Researcher: The target is the PTS system lactose-specific EIIA component from Megamonas: MNTEKVAFDIISLAGDAKAELQKALKLAHEGKFAETQSLIDKASEQLQQAHKLQTQELLTREANGEKLSFNVLISHAQDYLMTTYTLKDVAVEIINLYQILKK

The starting binder is a nanobody: QVQLVESGGGLVQAGGSLRLSCAASGYITSILLSGWYRQAPGKERELVAGIIASDGKTYYADSVKGRFTISRDNAKNTVYLQMNSLKPEDTAVYYCAADAYLGGWNFYWGQGTQVTVSS

Predicted complex (target, then binder):
Amino acid sequence: MNTEKVAFDIISLAGDAKAELQKALKLAHEGKFAETQSLIDKASEQLQQAHKLQTQELLTREANGEKLSFNVLISHAQDYLMTTYTLKDVAVEIINLYQILKK
Amino acid sequence: QVQLVESGGGLVQAGGSLRLSCAASGYITSILLSGWYRQAPGKERELVAGIIASDGKTYYADSVKGRFTISRDNAKNTVYLQMNSLKPEDTAVYYCAADAYLGGWNFYWGQGTQVTVSS
Repeated sequence: MNTEKVAFDIISLAGDAKAELQKALKLAHEGKFAETQSLIDKASEQLQQAHKLQTQELLTREANGEKLSFNVLISHAQDYLMTTYTLKDVAVEIINLYQILKK
Repeated sequence: QVQLVESGGGLVQAGGSLRLSCAASGYITSILLSGWYRQAPGKERELVAGIIASDGKTYYADSVKGRFTISRDNAKNTVYLQMNSLKPEDTAVYYCAADAYLGGWNFYWGQGTQVTVSS
């Protein structure tokens, strides 16, 4: 297992998801809703992949008796993942609001 | 806005060497990590080498260990990948990537540079 690789993978996946969500929000602000669902779906897929990596690396290591030590890079990666999940939930609600307001 | 620009790709014979460069432009206050990824036709993008700015710790994919070296010039916000003993299997588009702070943490990708290794 390589902790740095896991962190790089989580950050890149969550970072890509964040970019998709930011694009969806920008388009919704402009009243352009045609692509917003596909961007949200892509972000959700990327976050699920990142979450699977986190779960497999943490659960597998604990099941095998490994003691997990604090690592600032892993902590940063987990913060990235969790804050981007939150951004997705909020972005969905904001986009719904834009659709209602622009009827 | 942040732009990562790769250079140094090209055509090289097997056993040869190339040095890739990735210069960051724009208004960046810090970079936490930088990396090189590659994507061969029909394959998923893979992390090849990474470097953590805070302690200089590096990561290499098993397929490139001992042949590739990642390094960073903090003064120039530039990351390098020295690729030695190149093999046809190294043929891919190589992407620079960085996790950087600009009003928040964001992950940035370059547009890619083609590396082709002929036998």

Modeller: All structures and binding outcomes here are predictions from modelled interfaces, not measurements.

Researcher: Numbering the nanobody sequentially, what does G35T in CDR1 do?

Modeller: Computed binding goes down. Binder G35 only grazes target F8, and with threonine the nanobody has no reliable placement. There may be little room for a branched side chain here, so glycine stays.

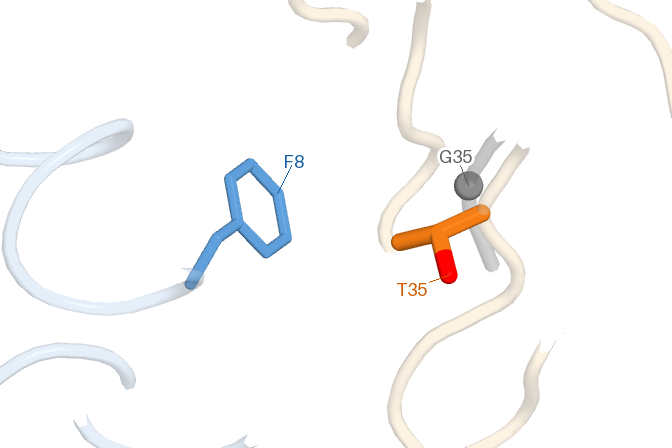
G35T beside target F8, with the old residue in gray, the new side chain in orange and target residues in blue. In every panel, a dashed line is a polar contact in that particular model; the text follows the consensus of the predictions, so the two can differ.

Researcher: What about Y59F in CDR2 with F107A in CDR3?

Modeller: The pair is predicted to diminish binding sharply. Binder Y59 rests against target N2 and K5, while F107 covers target I11, S12 and G15. The variant has no dependable pose. Stripping a large ring from that helical surface could be costly, but the edits aren't separated.

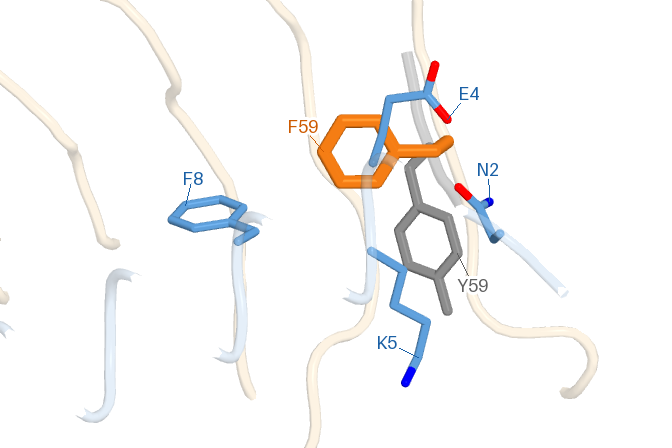
Y59F with target N2, E4, K5 and F8.

Researcher: And D55G and K57R in CDR2, plus D99L and N106Q in CDR3?

Modeller: Computed binding falls steeply, and the new contacts are uncertain. Originally, binder K57 forms a salt bridge with target E4, the N106 backbone hydrogen-bonds to target Y80, and D55 has no steady partner. Binder D99 hydrogen-bonds to target H76 and Y80, which a leucine side chain cannot do, so that is one possible cause.

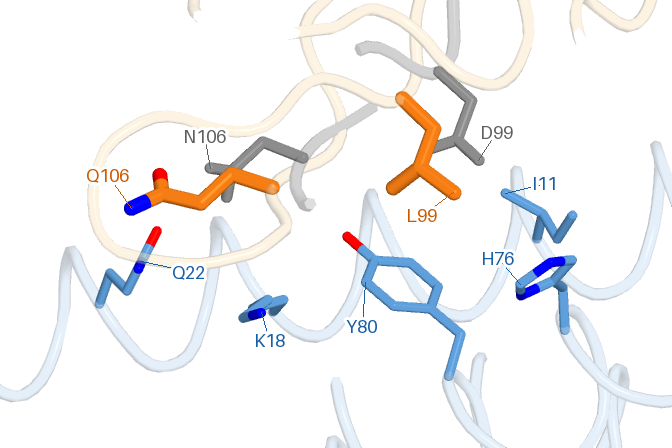
D99L and N106Q with target I11, K18, Q22, H76 and Y80.

Researcher: How do L32V and L33F in CDR1 fare with G50F and Y59N in CDR2?

Modeller: They are predicted to diminish binding greatly. Binder L32 lies against target H76, and L33 against target F8, which binder G50 also brushes. Two added rings might crowd F8, though no trustworthy structure emerges to show it.

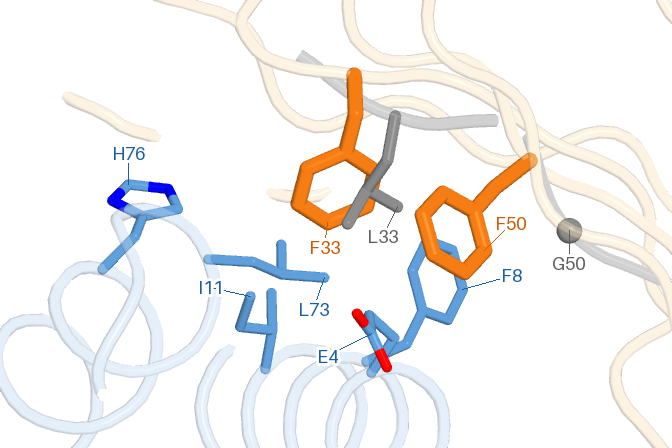
L33F and G50F with target E4, F8, I11, L73 and H76.

Researcher: What happens with Y59L and F107W?

Modeller: Computed binding is about level, so the start remains the best design so far. Binder L59 meets target E4, K5 and F8 instead of N2 and K5. W107 keeps phenylalanine's packing and its backbone hydrogen bond to target Y80, suggesting that a larger aromatic can fit.

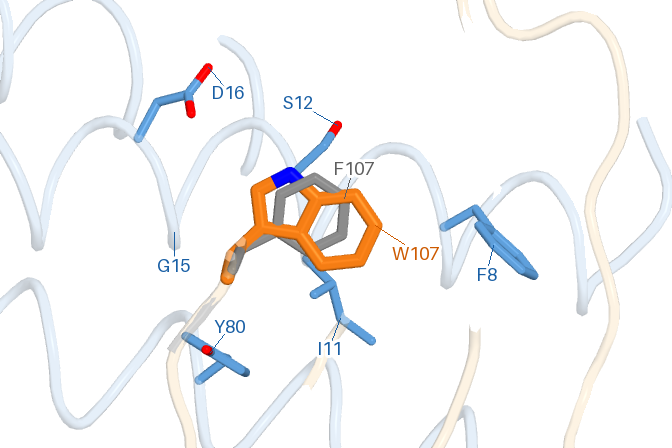
F107W with target F8, I11, S12, G15, D16 and Y80.

Researcher: And L32Y by itself?

Modeller: Predicted binding hardly moves. Tyrosine keeps the contact with target H76, leans on target L73 and hydrogen-bonds to its backbone. Those extra contacts bring no evident gain, and the edit is not kept this round.

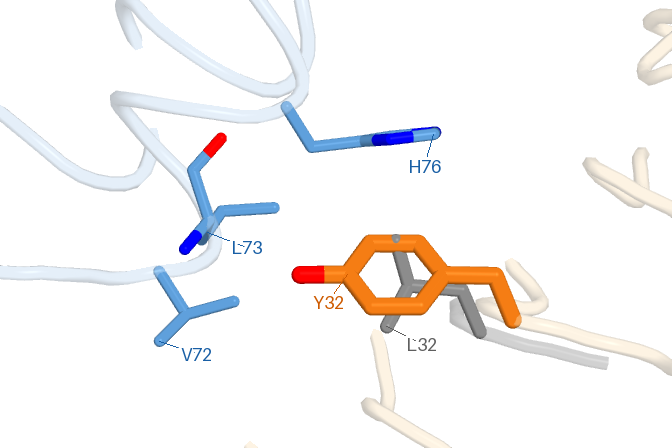
L32Y with target V72, L73 and H76.

Researcher: What about L32S and L33R with the CDR2 edits G50Y and I52R?

Modeller: Computed binding goes down, with no convincing bound arrangement. Binder L32, L33 and I52 originally press against target H76, F8 and L73, respectively. Serine and charged arginines probably suit that largely hydrophobic patch poorly, and tyrosine at 50 may crowd it.

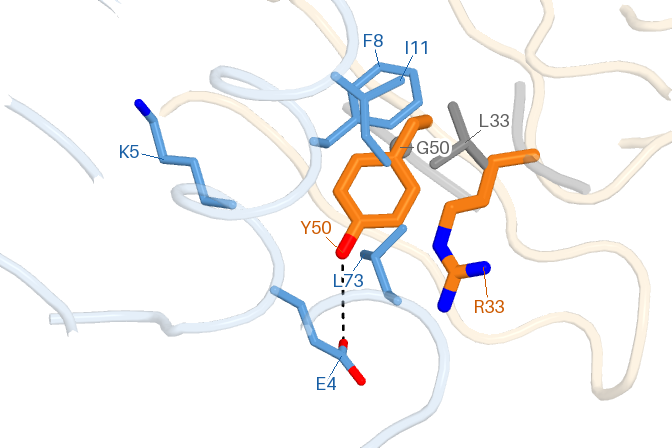
L33R and G50Y with target E4, K5, F8, I11 and L73.

Researcher: Suppose L33W comes with G50S?

Modeller: A large drop in binding is predicted. Both edits enlarge binder residues next to target F8, so crowding is plausible, but where the new side chains would sit is unresolved.

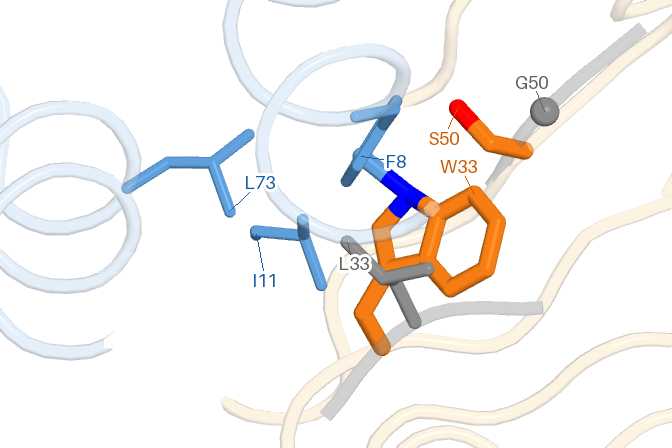
L33W and G50S with target F8, I11 and L73.

Researcher: What does Y59R do alone?

Modeller: It is predicted to diminish binding severely. Tyrosine's packing against target N2 and K5 gives way to an uncertain pose. Arginine's positive charge may be unwelcome beside that lysine, even with target E4 nearby.

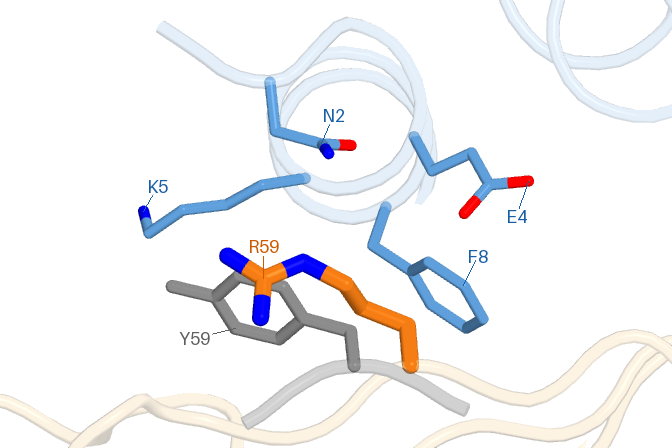
Y59R with target N2, E4, K5 and F8.

Researcher: And G50P, I52M, N106S and F107W together?

Modeller: Computed binding goes far down. The original residues touch target F8, L73, Y80 and the patch around I11, whereas the variant cannot be placed reliably. W107 appears tolerated alongside L59, so suspicion falls on the others, perhaps proline distorting the binder's backbone.

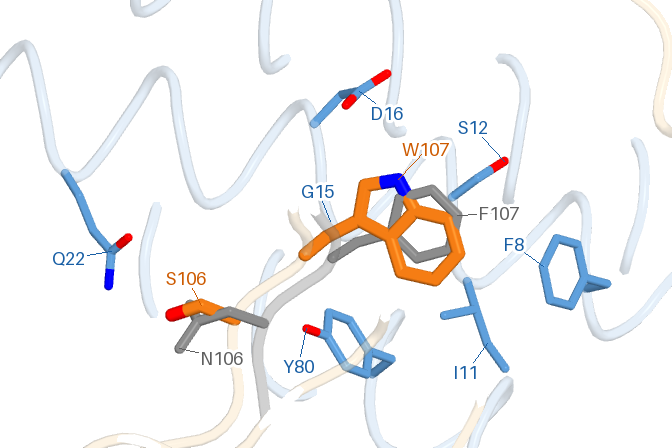
F107W and N106S with target residues including I11, S12, G15 and Y80.

Researcher: How about L32Y with Y59V?

Modeller: Computed binding goes up, making this the best design so far. Binder Y32 again reaches target L73, and V59 sits against target E4, K5 and F8. Binder Y37 gains a hydrogen bond to the F8 backbone, and binder I52 now touches F8 too. Since L32Y alone is neutral, valine seems to matter, possibly in concert with it. Leucine at 59 has the same partners without a gain in its round, so valine's compactness may allow closer seating.

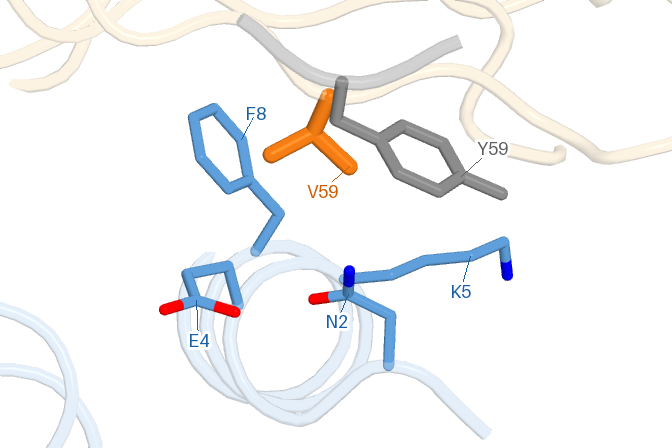
Y59V with target N2, E4, K5 and F8.

Researcher: Carrying both forward, what do L33Y and K57I do?

Modeller: They send computed binding sharply down, leaving no clear pose. Isoleucine cannot reproduce binder K57's salt bridge to target E4, and tyrosine may be too bulky for leucine's place against target F8. Either could be responsible.

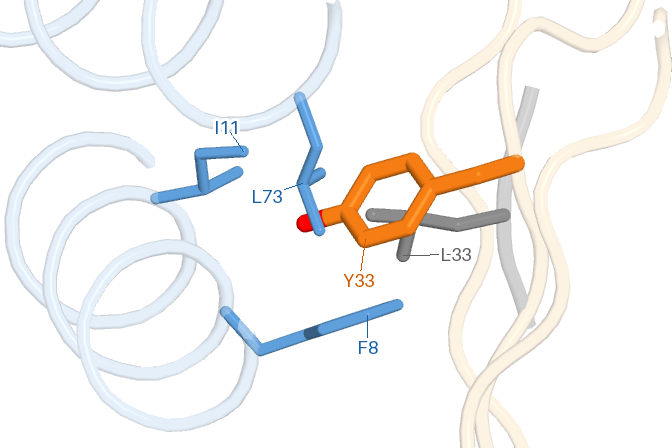
L33Y with target F8, I11 and L73.

Researcher: And L33F with F107V?

Modeller: This pair is predicted to diminish binding greatly. The new contacts are unknown, but it may put too much bulk against target F8 and too little over target I11, S12 and G15.

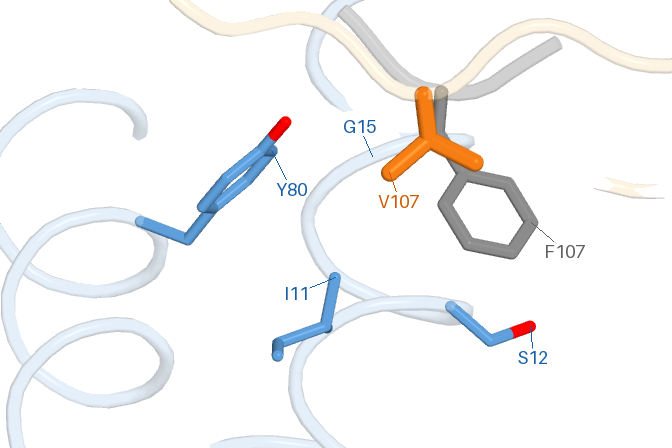
F107V with target I11, S12, G15 and Y80.

Researcher: What about S34M in CDR1?

Modeller: Computed binding is essentially unchanged, so serine stays for now. Either residue makes only glancing contact with target F8, suggesting that this side chain contributes little directly.

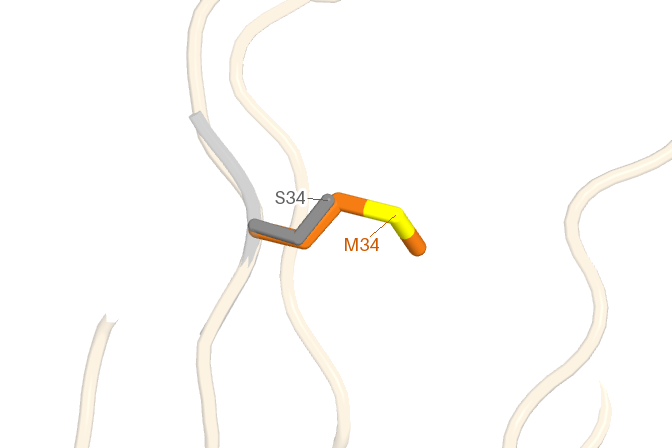
S34M, with no target residue close enough to be drawn.

Researcher: How do Y32S and F107Y fare?

Modeller: Predicted binding goes down, and the placement becomes doubtful. Serine probably cannot span target L73 and H76 as binder Y32 does, while an added hydroxyl at 107 may fit poorly near target I11 and G15. Neither explanation is isolated.

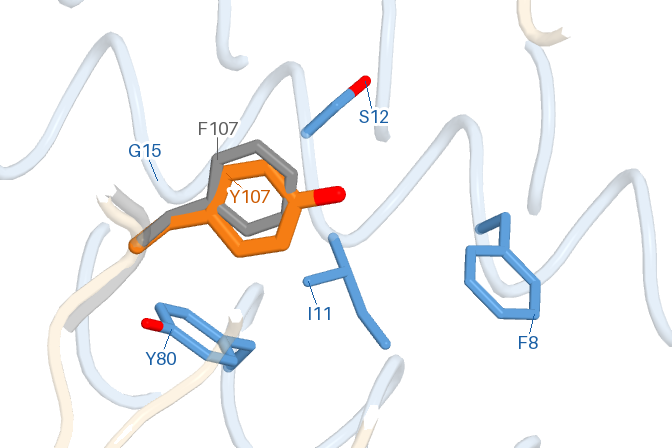
F107Y with target F8, I11, S12, G15 and Y80.

Researcher: And I28T in CDR1?

Modeller: It is predicted to boost binding and joins the best design so far. Neither residue has a lasting target contact. Elsewhere, binder A61 meets target K5, while Y32 loses target L73 and I52 loses target F8. These shifts don't clearly explain the gain.

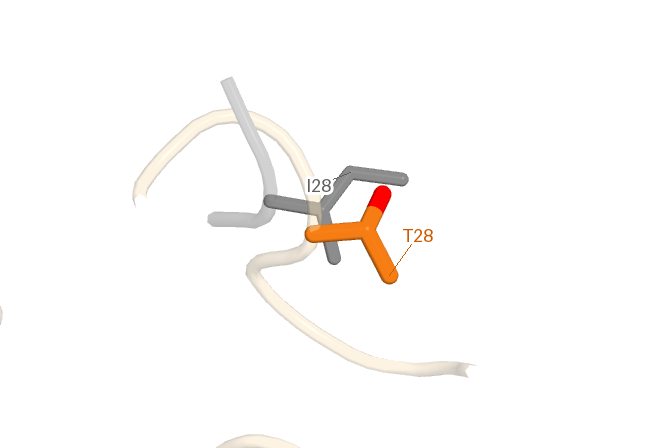
I28T, with no target residue near enough to show.

Researcher: From there, what about T29D and S34M in CDR1, A53I in CDR2 and N106I in CDR3?

Modeller: Computed binding goes up, and all four are carried forward. Binder positions 29 and 53 still lack steady partners, and 34 still only skims target F8. Position 106 loses its backbone hydrogen bond to target Y80, while the backbone of binder Y60 gains one to target N2. The benefit may be indirect, and no single edit can claim it.

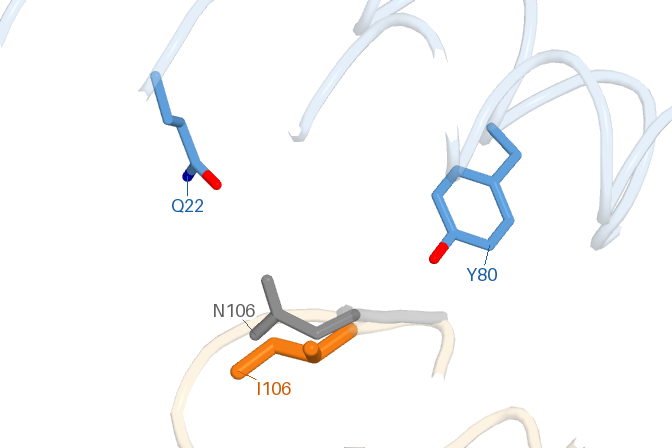
N106I with target Q22 and Y80.

Researcher: What does L33W with F107A do?

Modeller: Computed binding drops steeply, without a credible pose, so neither is kept. Tryptophan may overfill leucine's space beside target F8, and alanine is unlikely to cover target I11, S12 and G15 as phenylalanine does.

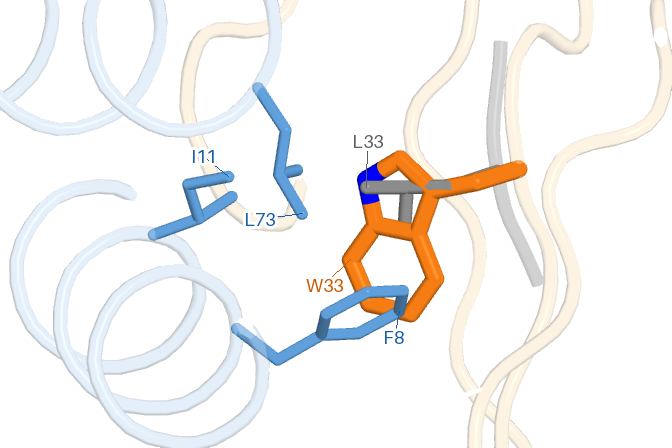
L33W laid onto the earlier design's pose, with target F8, I11 and L73.

Researcher: Which design is best overall?

Modeller: The one carrying I28T, T29D, L32Y, S34M, A53I, Y59V and N106I. Its predicted binding is far above the start's, with moderate confidence in the modelled interface. Its sequence is: QVQLVESGGGLVQAGGSLRLSCAASGYTDSIYLMGWYRQAPGKERELVAGIIISDGKTVYADSVKGRFTISRDNAKNTVYLQMNSLKPEDTAVYYCAADAYLGGWIFYWGQGTQVTVSS

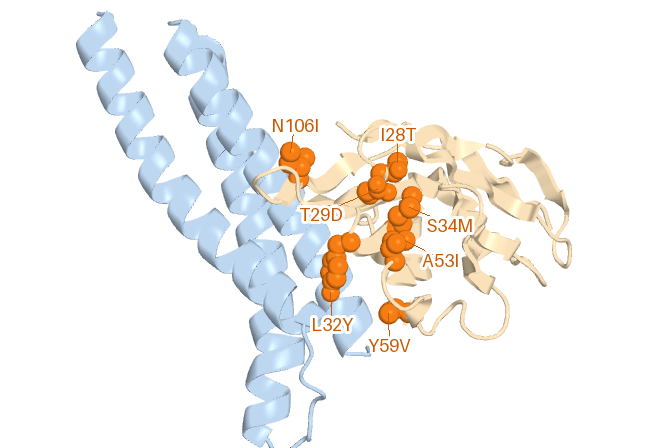
The whole final complex, with the target pale blue, the binder pale orange and side chains that differ from the start as orange spheres.

Researcher: What does this target want from a binder?

Modeller: The predictions favor modestly sized, nonpolar binder residues around target F8: leucine at 33, valine at 59, and glycine at 35 and 50. Target I11, S12 and G15 seem to want a large aromatic at 107, with phenylalanine retained and tryptophan apparently tolerated. Binder I52 covers target L73, leucine or tyrosine at 32 meets target H76, and W105 lies against target H76 and Y80.

Polar contacts surround this packing. Binder K57 and E46 form salt bridges with target E4 and K5, respectively. Hydrogen bonds link binder D99 to target H76 and Y80, binder Y37 to the target F8 backbone, and binder W109 to target D16, though none of these roles is tested alone.

The predictions argue against threonine at 35 and arginine at 59. They also disfavor aromatics or arginine at 33, replacing glycine at 50, and small residues at 107, although that evidence comes only from combined edits. They favor keeping this core intact while varying loop positions outside direct contact, such as 28.